# Shaping a nanobody interface against CcdB

The target is the toxin CcdB from a Burkholderiales bacterium, a member of a family known for poisoning DNA gyrase.

Target sequence: MARYDVYANPSVRERPHTPFLLDVQNDFIDAIGSRVVIPLRSAADFGPPALRLNPVIEVDGLEYVLDTAALGAIVRSELRQPLANLRIHQPLIAEALDALFGAY

The site has a proline-rich loop on one side, strands carrying Val56, Glu58 and Glu63 in the middle, and a helix presenting Pro91, Leu92 and Glu95 on the other side. The binder is a nanobody, numbered sequentially along its chain and not by an antibody scheme.

Starting binder: QVQLVESGGGSVQAGGSLRLSCAASGSLFGIQYVGWYRQAPGKQRELVAAITSGGSPGYADFVKGRFTISRDNAKNTVYLQMNSLKPEDTAVYYCKALRVIASGKAEIYNYWGQGTQVTVSS

Co-folded model of the target and the binder:
Amino acid sequence: MARYDVYANPSVRERPHTPFLLDVQNDFIDAIGSRVVIPLRSAADFGPPALRLNPVIEVDGLEYVLDTAALGAIVRSELRQPLANLRIHQPLIAEALDALFGAY
Amino acid sequence: QVQLVESGGGSVQAGGSLRLSCAASGSLFGIQYVGWYRQAPGKQRELVAAITSGGSPGYADFVKGRFTISRDNAKNTVYLQMNSLKPEDTAVYYCKALRVIASGKAEIYNYWGQGTQVTVSS
């Protein structure tokens, strides 16, 4: 379990619109029973993406929209084996978080 | 429409260096990032490095500090400086631009270059 790990959404109901969750929690924060995640949305179901806030990210050759403003916490036990890691895209993810929180 | 032209490939001995170039032309609005991918025979294409439109670089773990991606905005060109090359780096290297247009739902366009061969001999 590491930052930028991608998980299947444990909610079967949500999977058609939100197939994956992206872990964005700092690896130094590893004693807490939860992880901060951002939904990866099906592009067909996502409205107009906002520049920088909603980057398109590739998972296994398919494109998904990072719904950064919908970040939330999930209990660690809900997260299964990671499917991928998006560390190579950390600059896009970092720019999205900066857009959300207002970097100085 | 975006066109990408790679250059700078070739043959080099292990430990050597090459610099790949990806020159972009056409309508560059909406490019989210430019990435270098590689594909060795019998293997899947893999992302090596990417640079955002803002200039922030990202690297695959196997790069281990040997490669540097950069760009020159005046020339609309993205570079991959490859140092300490190993035989395992032998592959065709492709440049890709991901363009996103938000005219309602996301319109996602992937533009690929023709590829340039890199061969590293022991």

All structures here are modelled, and every verdict on binding is a prediction drawn from them, not a measurement. Each variant is built on the best design so far, called the reference. Substitutions come in pairs, so an outcome belongs to both.

## CDR3 and the proline-rich loop

We begin with Tyr59Thr in CDR2 and Gly104Arg in CDR3. Binder Tyr59 only brushes target Ile88, and Gly104 skims the target loop from Gly47 to Pro49. The prediction against CcdB is favorable, and both substitutions enter the reference. The new residues remain peripheral, although the binder's framework Leu47 now meets target His89. The contacts offer little explanation for the gain.

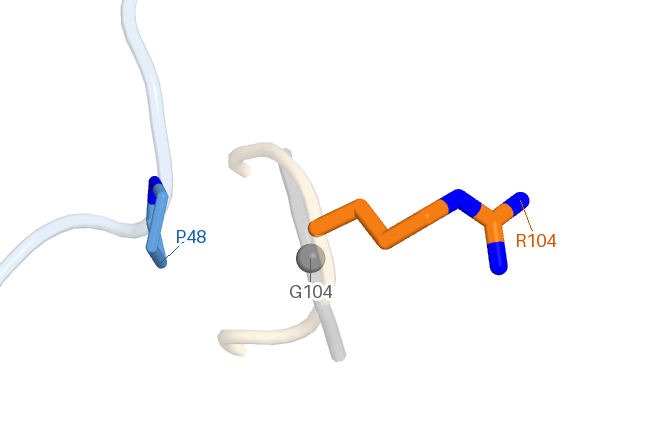
Gly104Arg near target Pro48, with the old side chain in gray, the new one in orange and the target in blue. Here and below, any dashes link polar atoms that lie close in one sampled model; the discussion ignores those that don't recur across predictions.

Leu98Ile and Ala106Asp alter residues that rest on target Val56 and Pro49, respectively. In the model, this pair appears to compromise binding severely. Ile98 leaves Val56, Asp106 finds no stable partner, and binder Ala102 slips off target Pro49. A new salt bridge from binder Lys96 to target Glu63 does not compensate, probably because so much nonpolar contact is lost.

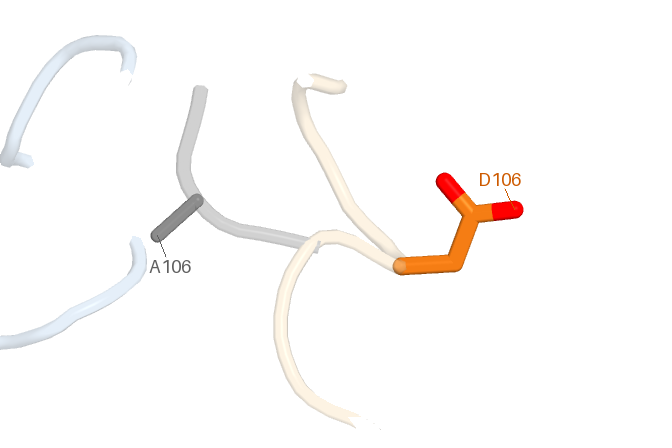
Ala106Asp, with the old binder laid onto the new pose and no target residue close enough to draw.

Gly54Arg replaces a CDR2 residue with no lasting contact, while Ala106Pro replaces the alanine on target Pro49. The variant is predicted to be better than the reference and takes its place. Arg54 lies against target Glu95, though near the like charge of target Arg52. Pro106 nestles among target Phe46, Pro49 and Val65, and binder Val100 and Ala102 reach target Leu51. Proline's ring restricts the backbone, so it may both fill this nonpolar patch and steady CDR3.

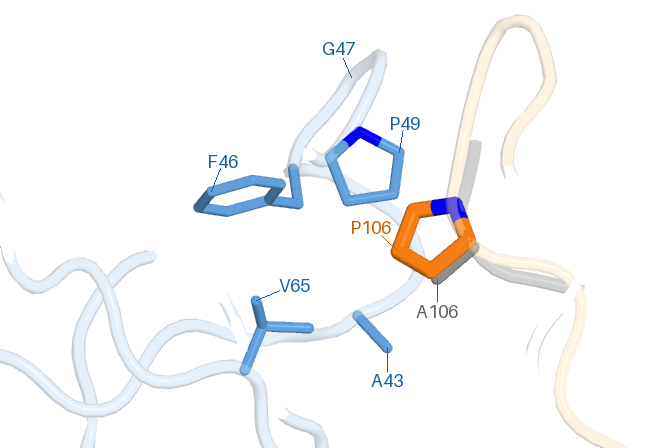
Ala106Pro beside target Phe46, Pro49 and Val65.

Arg104His changes a residue grazing target Gly47 and Pro48, and Pro106Ser removes the ring from the nonpolar patch. This variant is expected to lose affinity. His104 stays marginal, while Ser106 keeps only target Pro49. A small polar side chain probably covers the patch less well.

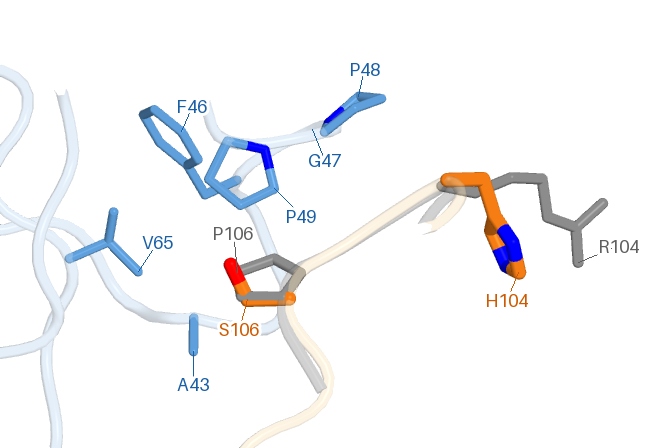
Pro106Ser and Arg104His near target Phe46, Pro48, Pro49 and Val65.

Val100Phe enlarges a residue sitting on target Leu51 and Val56, and Arg104Gln changes the arginine at the loop's edge. The computed effect is unfavorable. Phe100 trades Leu51 for Pro49, and Gln104 makes the same faint contacts as arginine. The aromatic ring may fit less well, though the lost positive charge could also matter.

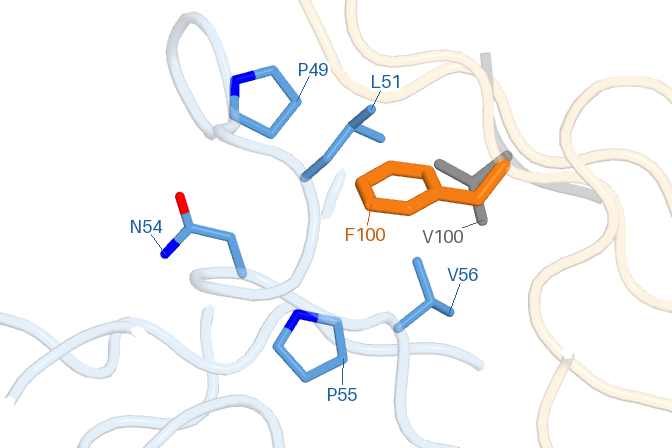
Val100Phe near target Pro49, Leu51 and Val56.

Pro106Val is paired with Ile108Tyr, whose isoleucine leans on target Val56 and Glu63. Modelled binding appears to weaken. Val106 keeps proline's partners, but Tyr108 exchanges Val56 for target Ala43, and binder Ala102 loses target Pro49. Either the uncovered Val56 or a looser backbone could be responsible.

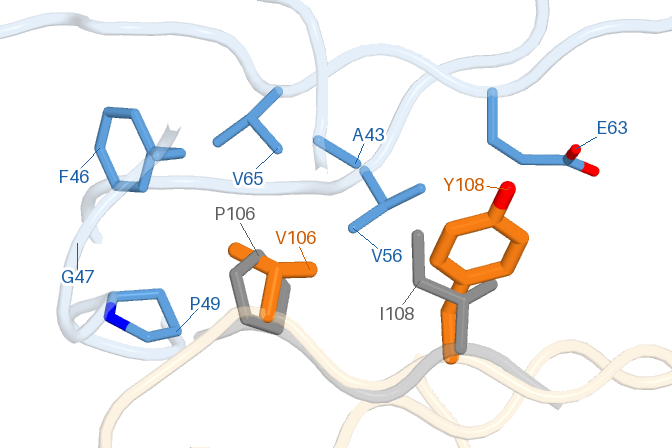
Pro106Val and Ile108Tyr among target Ala43, Phe46, Pro49, Val56 and Glu63.

## The helix and the loop on either flank

Thr52Val and Pro57Gly both fall in CDR2. Binder Thr52 touches target Pro91 and Leu92 and hydrogen-bonds to Glu95, whereas Pro57 hardly reaches Pro91. Against the reference, the prediction is worse. Valine has threonine's shape without its hydroxyl, so it keeps the nonpolar contacts but loses the bond. Binder Arg54 and Ser56 also lose helix contacts, and glycine may add unhelpful flexibility.

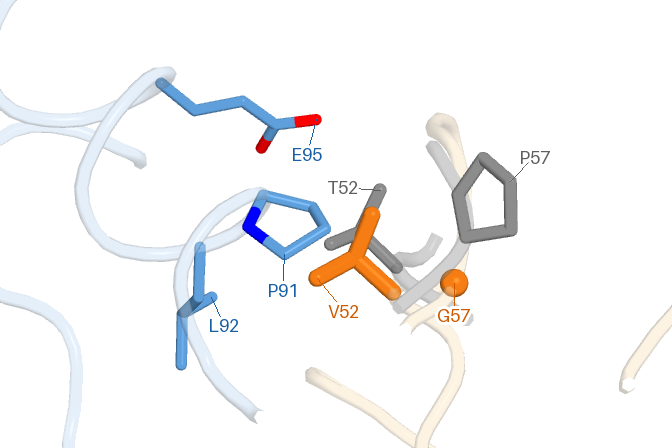
Thr52Val and Pro57Gly facing target Pro91, Leu92 and Glu95.

Arg54Leu removes the charge beside target Glu95 and Arg52, and Pro106Gln puts an amide where proline meets the nonpolar patch. The variant is expected to lose much affinity. Leu54 still touches Glu95, but Gln106 retains only target Pro49. The chemistry seems mismatched at both ends, with a hydrocarbon against an acid and a polar group at a nonpolar surface.

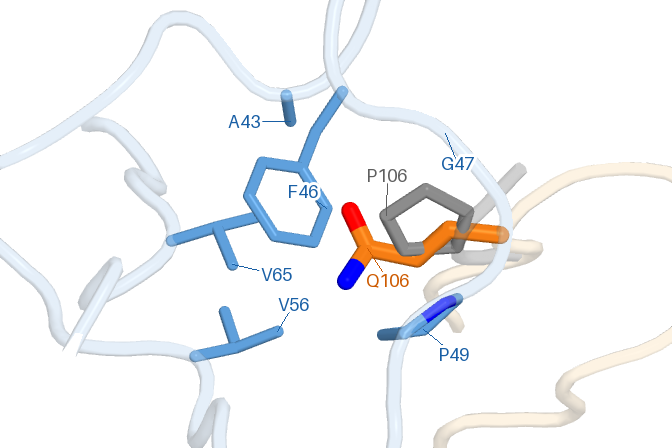
Pro106Gln near target Phe46, Pro49 and Val65.

Tyr33Leu changes a CDR1 residue lying on target His89 and Leu92, while Ala102Trp enlarges one on Pro49 and Leu51. The predicted effect is strongly unfavorable. Leu33 keeps only Leu92. Trp102 adds target Phe46, but binder Val100 loses target Leu51, which suggests that the bulky ring disturbs its neighbors.

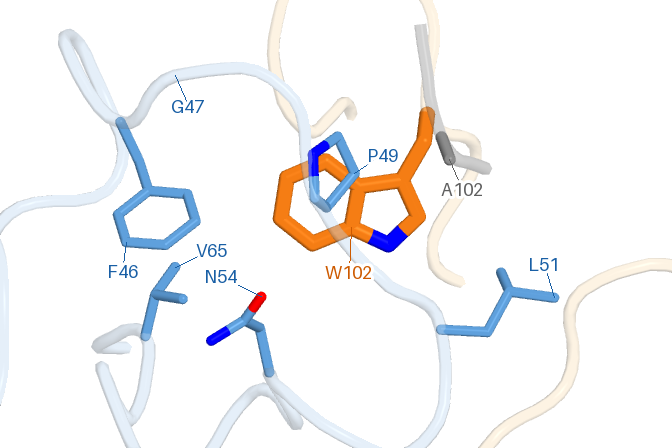
Ala102Trp beside target Phe46, Pro49 and Leu51.

Lys105Arg alters a residue touching target Gly47, and Pro106Leu alters its neighbor in the patch. In the model, the pair appears to impair binding. Arg105 has no persistent contact, and Leu106 keeps target Pro49 but gives up Phe46 and Val65 for Ala43. Being nonpolar is apparently not enough here.

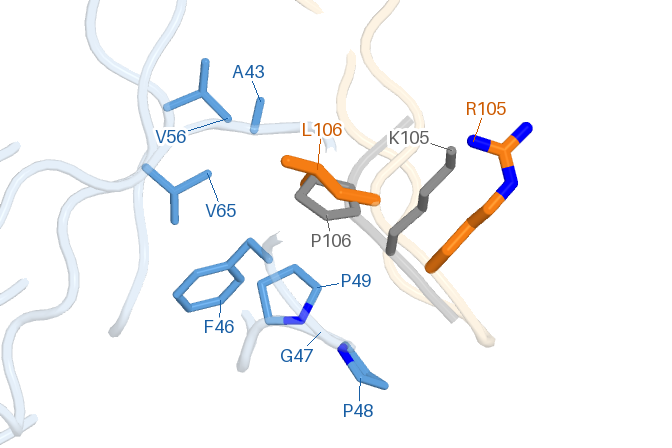
Pro106Leu and Lys105Arg near target Ala43, Phe46, Gly47 and Pro49.

Tyr33Thr shortens the side chain on target His89 and Leu92, and Arg54Asn replaces the arginine beside Glu95. The variant is computed to be about equivalent, so the reference stays. Thr33 only grazes Leu92, while Asn54 hydrogen-bonds to Glu95. Either both changes are mild or their effects cancel.

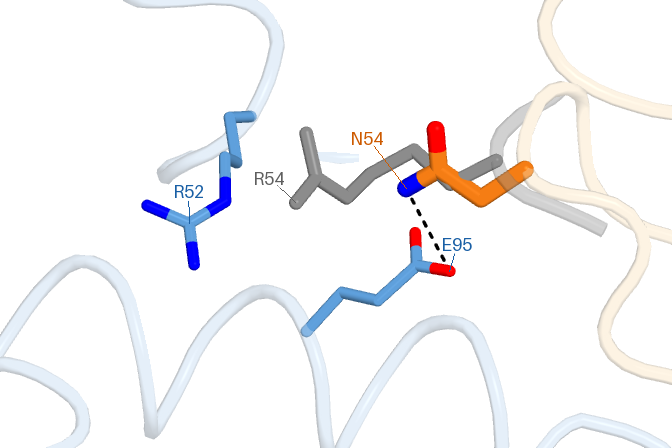
Arg54Asn near target Arg52 and Glu95.

Tyr33Thr returns, again replacing the ring on target His89 and Leu92, now with Ser56Asn. Binder Ser56 touches target Pro91 and hydrogen-bonds to Glu95. This variant is expected to gain affinity and becomes the reference. Thr33 is again marginal, and Asn56 keeps the hydrogen bond but leaves Pro91. The design improves while shedding contacts, so they do not explain the result.

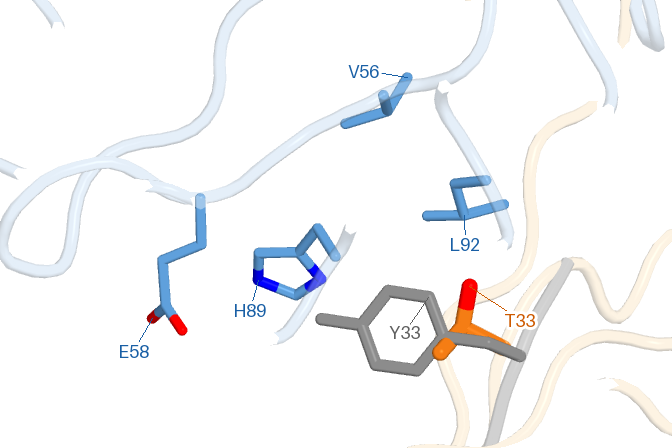
Tyr33Thr near target Val56, Glu58, His89 and Leu92.

## The central strands and their surroundings

Gln32Trp replaces a CDR1 residue that touches target Pro55 and Leu92 and hydrogen-bonds to the backbone of Val56. Its partner, Pro106Asp, replaces the proline now resting on target Phe46 and Pro49. The prediction is strongly unfavorable. The model finds no reliable binding arrangement, so new contacts cannot be read. Losing the backbone bond and bringing charge to a nonpolar patch are both plausible causes.

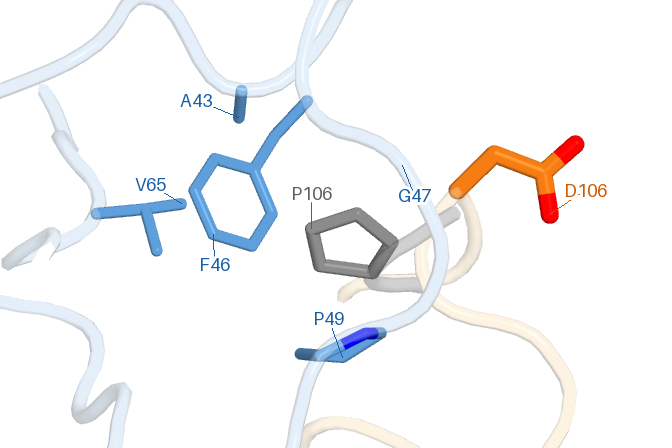
Pro106Asp near target Phe46, Pro49 and Val65, with the variant laid onto the earlier design's pose.

Asn56Leu removes a hydrogen-bond donor to target Glu95, and Ala102Trp again enlarges the residue on Pro49 and Leu51. Modelled binding appears to suffer badly. Trp102 keeps alanine's partners, and Leu56 lies against target Pro91 and Glu95. Binder Arg54 gains a salt bridge to Glu95, but binder Thr52 loses its hydrogen bond there. The exchange seems a poor one, and tryptophan's bulk may add to the cost.

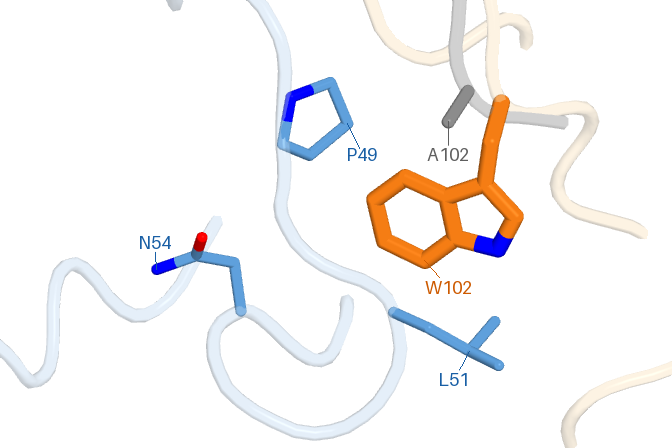
Ala102Trp beside target Pro49, Leu51 and Asn54.

Asn56Tyr changes the same donor to target Glu95, together with Pro106Leu at target Phe46 and Pro49. The variant is predicted to be far worse than the reference. Tyr56 covers target Pro91 and Glu95, and binder Arg54 again forms the salt bridge while Thr52 loses its bond. Leu106 misses target Phe46. The repeated pattern suggests that a large residue at binder position 56 disrupts hydrogen bonding to the helix.

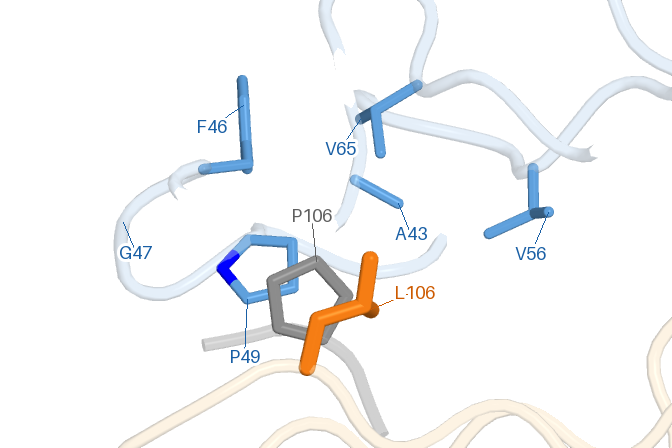
Pro106Leu near target Ala43, Phe46, Pro49 and Val56.

Thr33Tyr restores the ring where threonine skims target Leu92, and Pro106Trp enlarges the residue on Phe46 and Pro49. The variant is expected to lose affinity. Yet Tyr33 regains target His89 and Leu92, and Trp106 spreads from target Ala43 to Val65 and hydrogen-bonds to the Phe46 backbone. The contacts do not account for the loss, and a broader footprint is no guarantee of improvement.

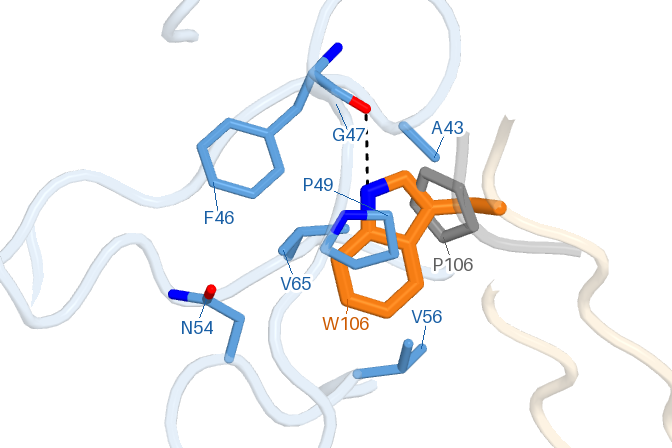
Pro106Trp among target Ala43, Phe46, Pro49, Asn54, Val56 and Val65.

Arg54Gly and Thr59Tyr restore starting residues where arginine meets target Glu95 and threonine brushes Ile88. The computed effect is unfavorable. Gly54 loses touch with the target, while Tyr59 is as peripheral as threonine. The missing contact with Glu95 is the visible explanation, though position 59 may contribute.

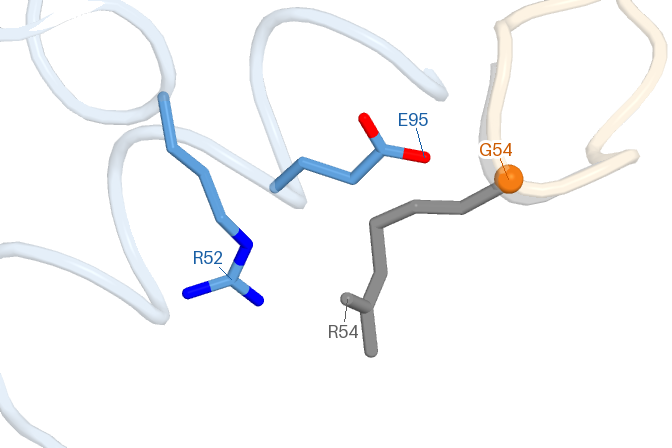
Arg54Gly near target Arg52 and Glu95.

Arg54Thr shortens that same arginine beside target Glu95, and Pro106Phe replaces the proline on Phe46 and Pro49. In the model, the pair appears to weaken binding greatly. Thr54 hydrogen-bonds to Glu95, and Phe106 keeps proline's partners while adding target Val56 and Val65. These contacts look reasonable, so the cost may lie in the backbone restraint that proline supplied.

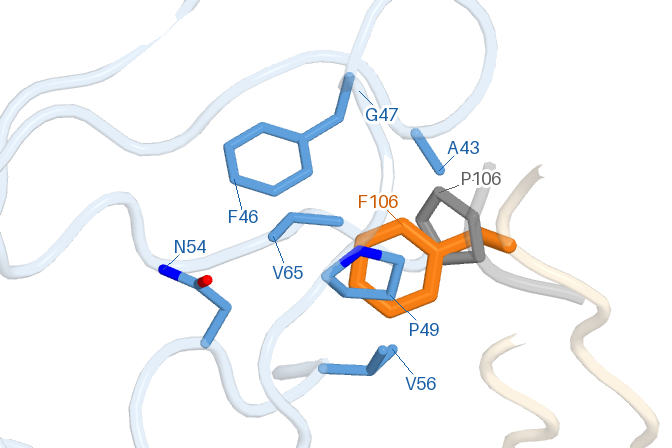
Pro106Phe among target Phe46, Pro49, Val56 and Val65.

## The interface as a whole

The best design carries Tyr33Thr, Gly54Arg, Ser56Asn, Tyr59Thr, Gly104Arg and Ala106Pro. It is predicted to bind far better than the starting nanobody, and its interface is modelled with confidence.

Best design: QVQLVESGGGSVQAGGSLRLSCAASGSLFGIQTVGWYRQAPGKQRELVAAITSRGNPGTADFVKGRFTISRDNAKNTVYLQMNSLKPEDTAVYYCKALRVIASRKPEIYNYWGQGTQVTVSS

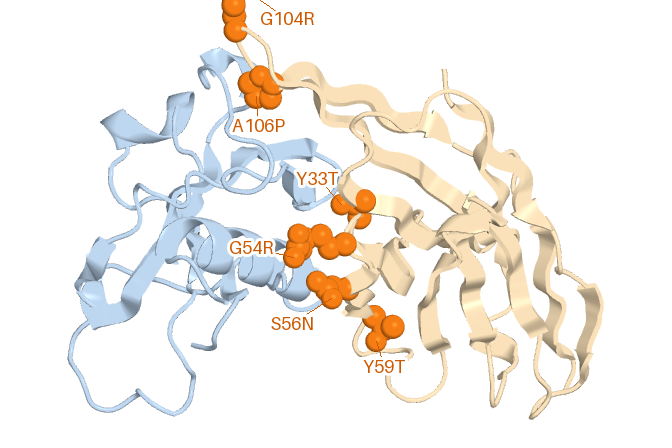
The complex, with the target in pale blue, the binder in pale orange and side chains that differ from the start as orange spheres.

At the target's loop and strands, the predictions favor compact nonpolar side chains in CDR3. Binder Leu98, Val100 and Ile108 cover target Val56, Ala102 meets Pro49 and Leu51, and Pro106 sits on Phe46 and Pro49. Every variant that replaces this proline fares worse, although each carries a second substitution.

Around target Glu95, they favor hydrogen-bond donors: binder Thr52 and Asn56, with Arg54 alongside. Binder Gln32 bonds to the target's Val56 backbone. Binder Tyr37, Asn110 and Asp61, never varied here, pair with target Glu58, Glu63 and Arg87, respectively, and binder Leu47 rests on target Ile88. Thr33, Thr59 and Arg104 are retained without a clear role in contact.

The predictions argue against aromatic bulk at binder positions 100, 102, 106 and 108, polar or acidic residues at 106, and large hydrophobic residues at 56. Overall, they favor a close-fitting, restrained CDR3 and intact hydrogen bonds to the helix over simply adding contact area.